# Nanobody substitutions against a SpoVT-AbrB domain protein

The target is a SpoVT-AbrB domain-containing protein from Bacillaceae.

Target sequence: MVIFTGKTYKNDKGYLYIPVTWREEFNLRSGKVVGIDYKNDCLVIDSKPSREYKQKIDSKGNLTIPLDLREKLHSNNFHIIIEQLEERIILAPILD

Starting nanobody, numbered sequentially along the chain: EVQLVESGGGVVQPGRSLRLSCAASGFTFSDDKMHWVRQAPGKGLEWIGNIDTGGSTEYNPSLKSLVTISRDDSTNTLYLQMNSLRAEDTAIYYCAREAYDDDYGNPYPIVTFSWGKGTLVTVSS

Co-folded model of the target and the binder:
């Protein structure tokens, strides 16, 4: 099931706030390591071990997006989308 | 390269029906799950529903009785039928492509989204 959260990620800020509801459902506590992949101007974030980038969730529920990923992205604003059954977060670009 | 172009929006009276279209190009349309989403003024993005490659649909429960999604793979076109339109249905309507990549050797396939620019629907008396 795909859920469009109505929240956004801003690439000029470089950190993603993961809403508490999804952090709790996906067991994404502070210090949890998640994986990040880039494809089609999107970022794909989950706990799968094969993802290209690894990042920790901080004590406030934020995830820092690596600078080299941020530099690949063409948009500054992204919809935060949840793929619930896959326990996955997708950042999809908002078109100008 | 990938293009999604929504059309069929406009001003329509409450209680009427409207069919929106989304013309797709630059990818193999029949291989991808497609979605309709909308954004009302001052609100976040709201999911309407999807249709998979086999033609099966899922809908937002709050809209399920009012909308129907279909696809025509021979013309690379996605459709949204909306019935009994209300003022709260005023929004920009977007089609979205859910692209699935299941590369050999990757046990965790990647899903990404592409969007159209949207078509405005205004429900007004």
């Amino acid at each position: 099931m795909v859920i469009f959260t109505g929240k956004t990620y801003k690439n000029d800020k470089g950190y993603l706030y993961i809403p508490v509801t999804w952090r709790e459902e996906f067991n994404l506590r502070s210090g949890k390591v998640v994986g990040i992949d880039y494809k089609n101007d999107c970022l794909v974030i989950d706990s799968k071990p094969s993802r290209e980038y690894k990042q920790k969730i901080d004590s406030k529920g934020n995830l820092t997006i690596p600078l080299d990923l941020r530099e690949k992205l063409h948009s500054n604003n992204f919809h935060i989308i949840i793929e619930q059954l896959e326990e996955r977060i997708i950042l999809a670009p908002i078109l100008d | 390269e990938v293009q999604l172009v929504e059309s069929g929006g406009g001003v329509v009276q409450p209680g009427r029906s409207l069919r929106l279209s989304c013309a797709a190009s630059g990818f193999t349309f029949s291989d991808d799950k497609m979605h309709w989403v909308r954004q009302a003024p001052g609100k976040g993005l709201e999911w309407i529903g999807n249709i998979d490659t086999g033609g099966s649909t899922e809908y937002n429960p709050s809209l399920k009785s009012l909308v129907t999604i279909s696809r025509d793979d021979s013309t690379n076109t996605l459709y949204l039928q909306m019935n009994s339109l209300r003022a709260e249905d005023t929004a920009i309507y977007y089609c979205a492509r859910e692209a699935y990549d299941d590369d050999y050797g990757n046990p965790y396939p990647i899903v990404t989204f592409s969007w159209g620019k949207g078509t405005l629907v205004t429900v007004s008396s």

All structures and binding effects described here are computed rather than measured.

## Trial 1: Y108M/I110H

The starting nanobody is the first reference. In its CDR3 loop, Y108 lies against target K48, P49 and S50 and makes a backbone hydrogen bond to R51, while I110 contacts target D37, K39 and V44.

Predicted binding is reduced. The variant cannot be placed reliably, so its contacts are unknown; losing an aromatic ring or making position 110 polar could each contribute.

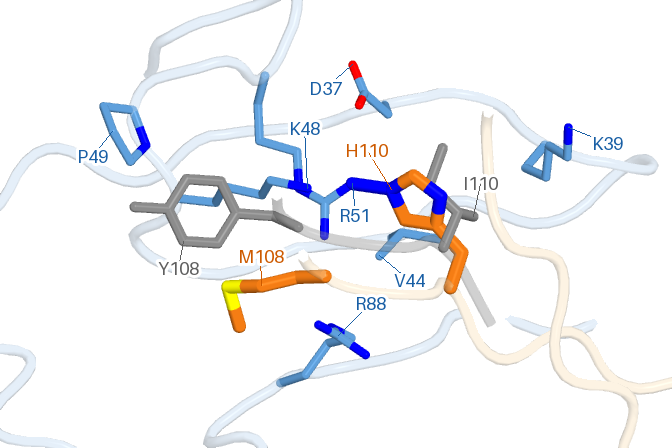
Y108M/I110H near target D37, K39, V44, K48 and R51, with old side chains gray, new ones orange and target residues blue. Here and below, any dashes link polar atoms that lie close in one sampled model; the text goes by what most predictions agree on, which may be fewer bonds.

## Trial 2: T112W/F113V

Further along CDR3, T112 touches target K39 and C42, and F113 rests on a hydrophobic patch formed by target V2, I81 and I90.

The pair ranks lower than the reference and yields no dependable complex. Tryptophan may crowd its site, or valine may be too short to cover the patch.

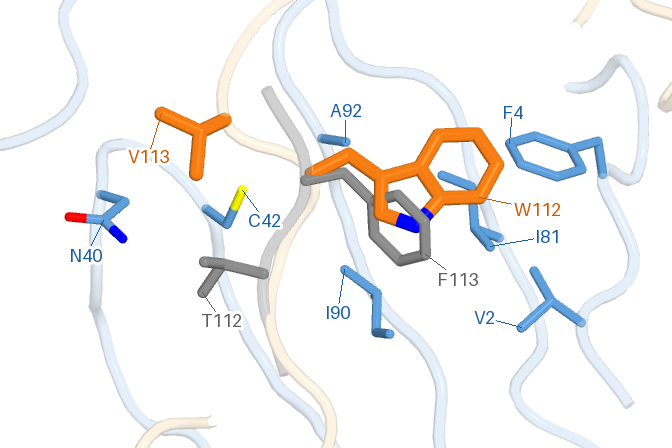
T112W/F113V superimposed on the reference pose, with target V2, C42, I81 and I90.

## Trial 3: Y108F/V111L

Binder Y108, beside the target's K48–R51 loop, loses its hydroxyl. V111, a CDR3 residue touching target I90, grows by one carbon.

Predicted affinity falls. Although both substitutions are conservative, the binding geometry becomes uncertain, leaving no contacts to explain the loss.

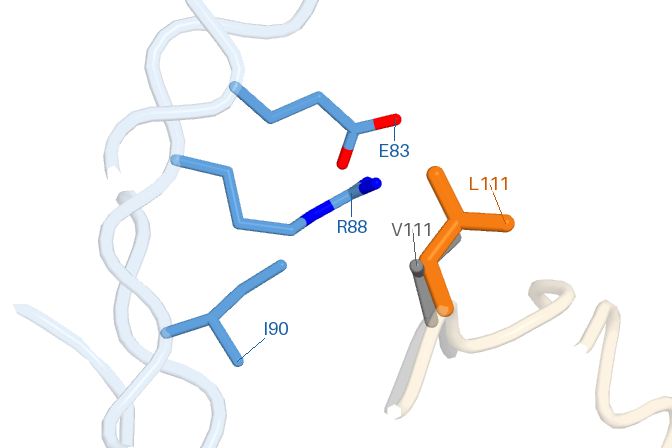
V111L beside target E83, R88 and I90.

## Trial 4: E98S/P109V

In CDR3, E98 holds a negative charge near the target's similarly charged E83, and P109 only grazes target R51 and R88.

Predicted binding is essentially unchanged, and the reference stays. S98 has no persistent partner, V109 makes a backbone hydrogen bond to target R88, and binder W47 and E58 gain contacts at the target's N-terminus. However, binder H35 loses target V2, and Y108 loses target S50 and R51. These losses may offset the new contacts and any relief of repulsion.

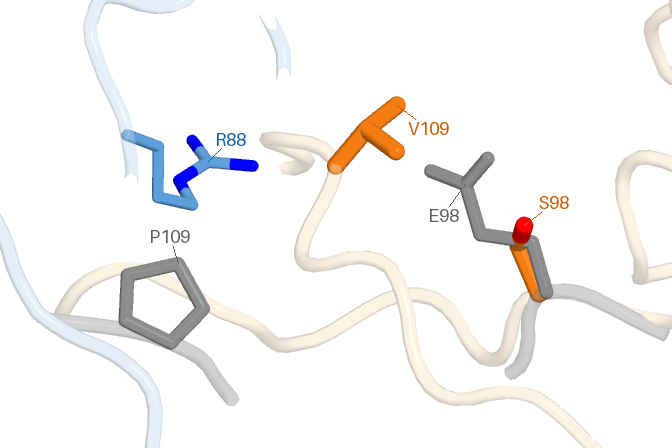
E98S/P109V near target R88, with the reference binder superimposed on the new pose.

## Trial 5: H35K/F113M

H35 in CDR1 touches target V2, which binder F113 also contacts along with target I81 and I90. Both rings give way to flexible chains.

The modelled interaction gets weaker, with no trustworthy placement. A lysine charge may be poorly suited to this hydrophobic surface, or methionine may cover it less well than phenylalanine.

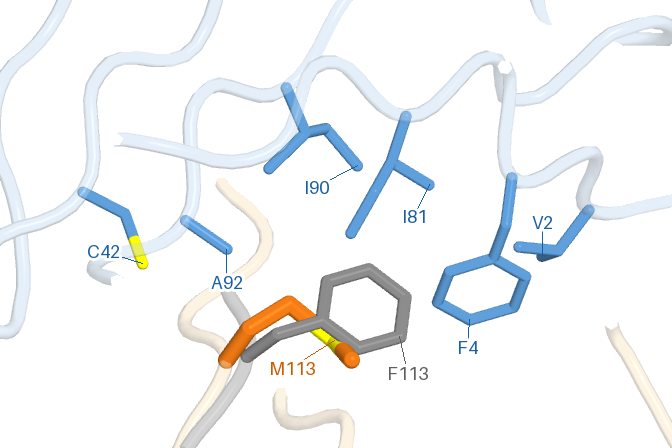
F113M overlaid on the reference pose, among target V2, F4, I81 and I90.

## Trial 6: Y108F/I110L

Binder Y108 again loses its hydroxyl beside the target loop, while I110, against target D37, K39 and V44, becomes its isomer leucine.

This combination is predicted to impair binding, and its contacts are unresolved. Y108F is shared with trial 3 and could be responsible, but so could the altered branching at 110.

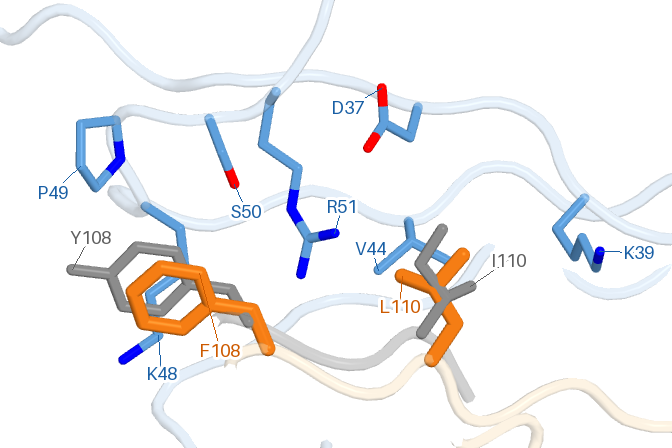
Y108F/I110L with target D37, K39, V44 and the K48–R51 loop.

## Trial 7: N106G/V111T

N106 in CDR3 just brushes target S50. Binder V111, against target I90, exchanges a methyl group for a hydroxyl.

Predicted binding is improved, and this variant becomes the reference. T111 retains target I90 and now both touches and hydrogen-bonds to E83. Binder Y104 gains target D37 and K39, and H35 shifts from target V2 to F4. Binder D101 loses its packing against target K39, and Y108 its bond to target R51.

Threonine plausibly suits a site where a hydrophobic residue adjoins a carboxylate, although glycine's flexibility may also contribute.

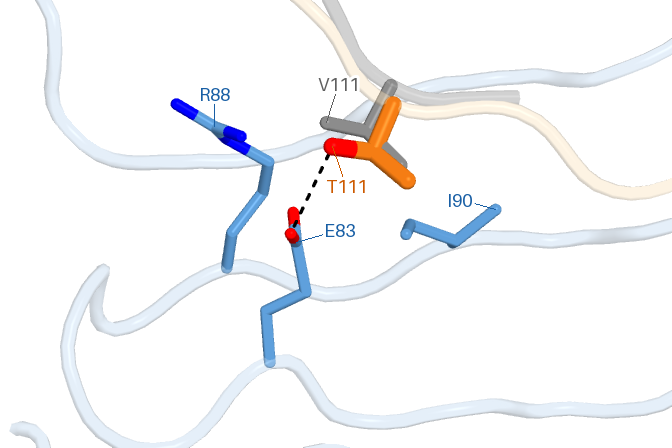
V111T beside target E83, R88 and I90.

## Trial 8: H35M/I110A

In the new reference, binder H35 contacts target F4, and I110 sits against target K39 and V44.

Predicted affinity falls sharply, and no reliable arrangement emerges. Alanine could leave a gap over target V44, but its effect cannot be separated from that of H35M.

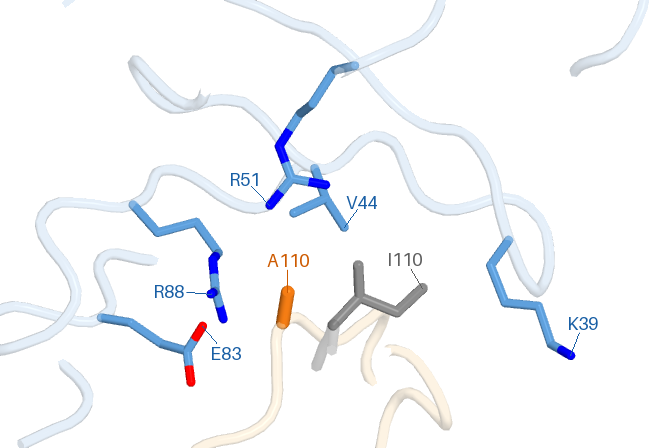
I110A overlaid on the reference pose, near target K39, V44 and R51.

## Trial 9: D101W/Y108P

D101 in CDR3 forms a salt bridge with target K39. Binder Y108 now touches target K48 and hydrogen-bonds to S50.

The modelled interaction gets stronger, and both substitutions enter the reference. W101 lies against target K39, while P108 contacts target K48, S50 and R51. Both P108 and P109 make backbone hydrogen bonds to target R51. Binder Y104 gives up target D37 and K39, and P107 gives up target S50.

Tryptophan may offer a broad face to the lysine's hydrocarbon chain, while proline may hold CDR3 in a shape suited to backbone bonding.

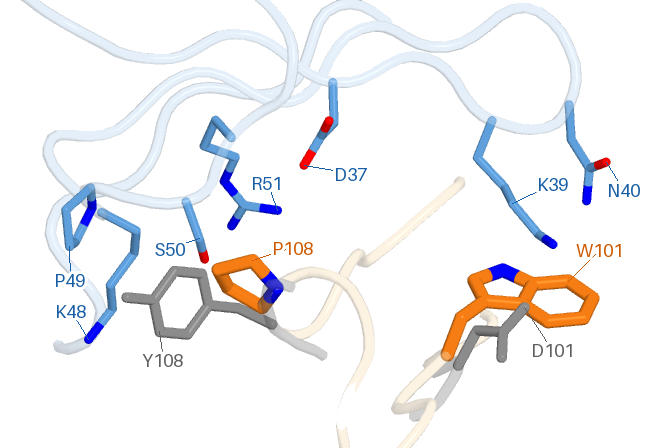
D101W/Y108P with target D37, K39, N40 and the K48–R51 loop.

## Trial 10: W101D

Binder W101, resting on target K39, returns to aspartate while P108 stays.

The variant ranks far lower, so W101 is kept. D101 both contacts target K39 and restores the salt bridge. This single substitution shows that the predictions favor tryptophan in this background, perhaps because an exposed ion pair gains little over solvation, whereas a large ring buries surface.

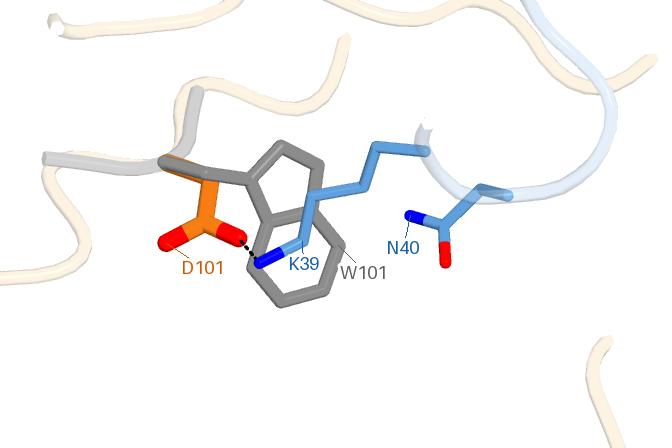
W101D beside target K39 and N40.

## Trial 11: P107G

P107 in CDR3, in marginal contact with target D37, becomes glycine.

Predicted affinity stays about level, and the substitution is not retained. G107 skims target K48, and binder D103 gains salt bridges to target K48, R51 and R88. Binder E98 is no longer close to target E83, but P108 loses target K48 and S50. Lost packing and a looser loop may cancel the electrostatic gains.

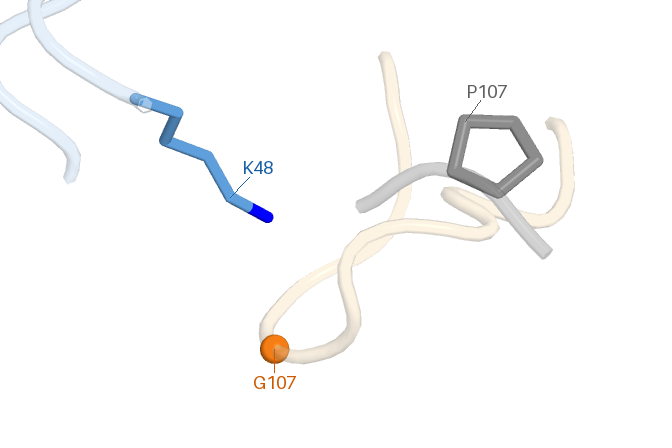
P107G near target K48, with the reference binder overlaid on the new pose.

## Trial 12: D103Q

In the reference, D103 of CDR3 has no lasting contact with the target. Glutamine removes its charge and lengthens the side chain.

Predicted affinity rises, making this the new reference. Q103 has no lasting contact either, so the contacts do not explain the gain. An indirect effect on loop shape or charge is possible.

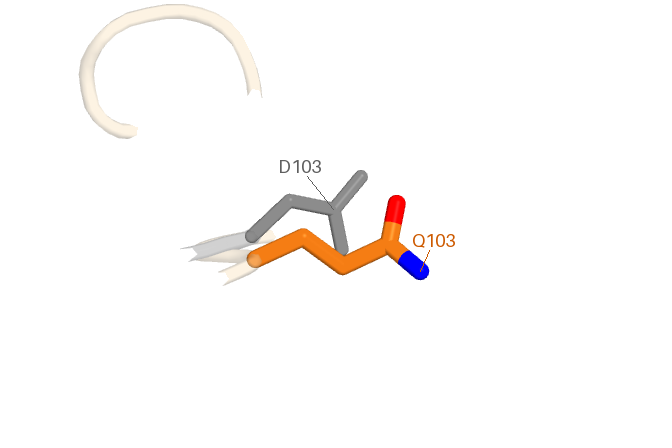
D103Q, with no target residue near enough to be drawn.

## Trial 13: P108I/I110P

Two binder residues swap identities. P108 contacts target K48, S50 and R51, and I110 contacts target D37, K39 and V44.

Predicted binding is greatly reduced, and the complex cannot be modelled with confidence. Proline restricts the backbone and lacks an amide hydrogen, so moving it may distort CDR3.

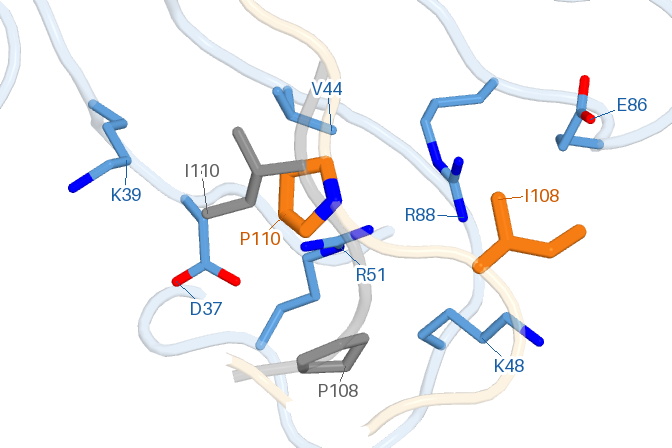
P108I/I110P superimposed on the reference pose, with target D37, K39, V44, K48 and R51.

## Trial 14: P107Y/T112F

Aromatic rings replace binder P107, which grazes target D37, and T112, which touches target K39 and C42.

The modelled interaction gets much weaker, with no well-defined geometry. Together with trial 2, this suggests little room at 112, although neither trial changes that position alone.

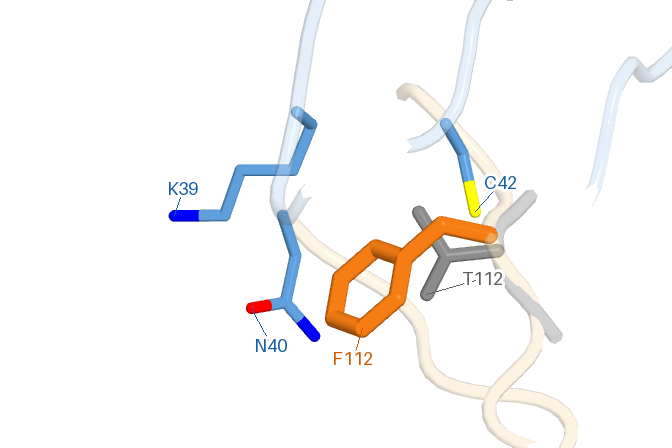
T112F beside target K39, N40 and C42.

## Trial 15: W101D/P108Y

Binder W101, on target K39, and P108, on target K48, S50 and R51, both revert to their starting residues.

This variant ranks far lower. D101 regains its salt bridge to target K39, and binder T112 adds a hydrogen bond and packing with target N40. Y108 touches target K48, P49 and S50 but lacks the backbone bond to R51. Given trial 10, losing tryptophan could suffice to explain the drop; the proline's share remains unclear.

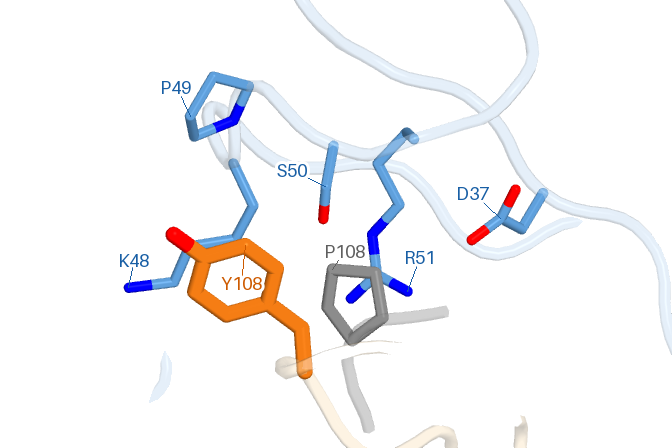
P108Y with target D37 and the K48–R51 loop.

## Trial 16: P109A/F113N

Binder P109 makes a backbone hydrogen bond to target R51, and F113 covers target V2, F4, I81 and I90.

The pair is predicted to impair binding severely, and its contacts cannot be assigned. A small polar asparagine probably suits the hydrophobic patch poorly, though alanine may also loosen the loop.

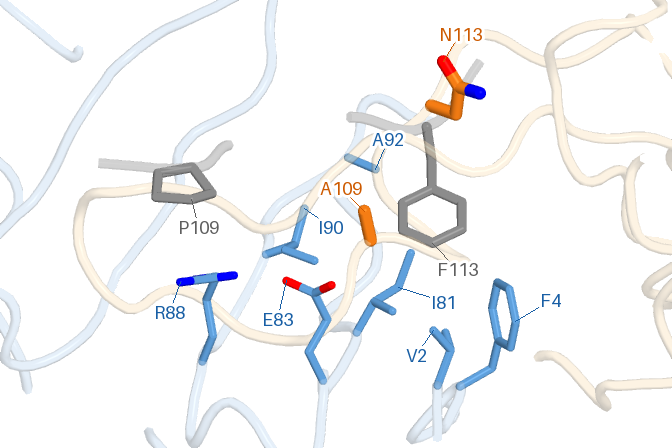
P109A/F113N overlaid on the reference pose, with target V2, F4, I81, R88 and I90.

## Trial 17: P107Y/I110F

Binder P107 lies at the fringe of target D37, while I110 sits against target D37, K39 and V44. Both become aromatic.

Predicted affinity falls steeply. Y107 finds no stable partner and F110 keeps the same target neighbors, but binder P108 loses its backbone bond to target R51. Extra bulk at 110 or the loss of proline at 107 may shift the loop.

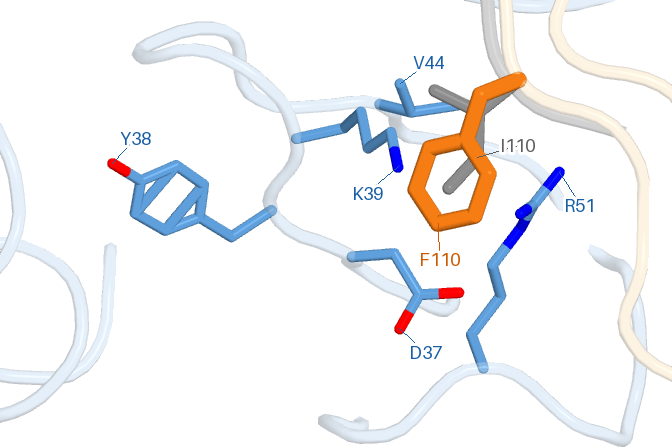
I110F among target D37, Y38, K39, V44 and R51.

## The final design and what the predictions favor

The best design is the reference from trial 12, carrying D101W/D103Q/N106G/Y108P/V111T. It ranks far higher than the start, with moderate confidence in its predicted interface.

Final sequence: EVQLVESGGGVVQPGRSLRLSCAASGFTFSDDKMHWVRQAPGKGLEWIGNIDTGGSTEYNPSLKSLVTISRDDSTNTLYLQMNSLRAEDTAIYYCAREAYWDQYGGPPPITTFSWGKGTLVTVSS

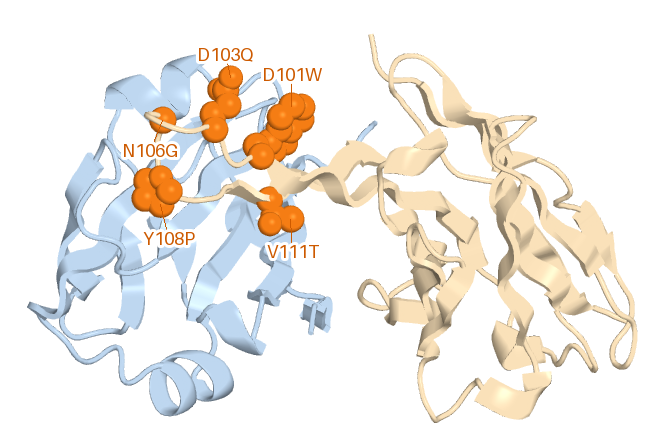
The whole final complex, with the target pale blue, the binder pale orange and side chains that differ from the start as orange spheres.

The predictions favor hydrophobic and aromatic cover for the target's strands around V2, F4, H79, I81 and I90. Binder F113 and H35 supply it, together with framework V37, L45, W47 and W115, which these trials leave untested.

Around target K39, they favor tryptophan over aspartate at binder position 101, alongside the compact, β-branched I110 and T112. Neutral glutamine is preferred to aspartate at 103, despite making no steady contact. The best model also has a small hydroxyl-bearing residue at 111 facing target E83, and prolines at 108 and 109 whose backbone bonds to target R51. Support for T111 and P108 comes only from paired substitutions.

The predictions disfavor variants that replace binder F113, resize or reshape I110, or put a large ring at 112, again on evidence from pairs. They also give little reason to pursue salt bridges alone: variants that gain them with the target's basic residues rank no higher than the reference.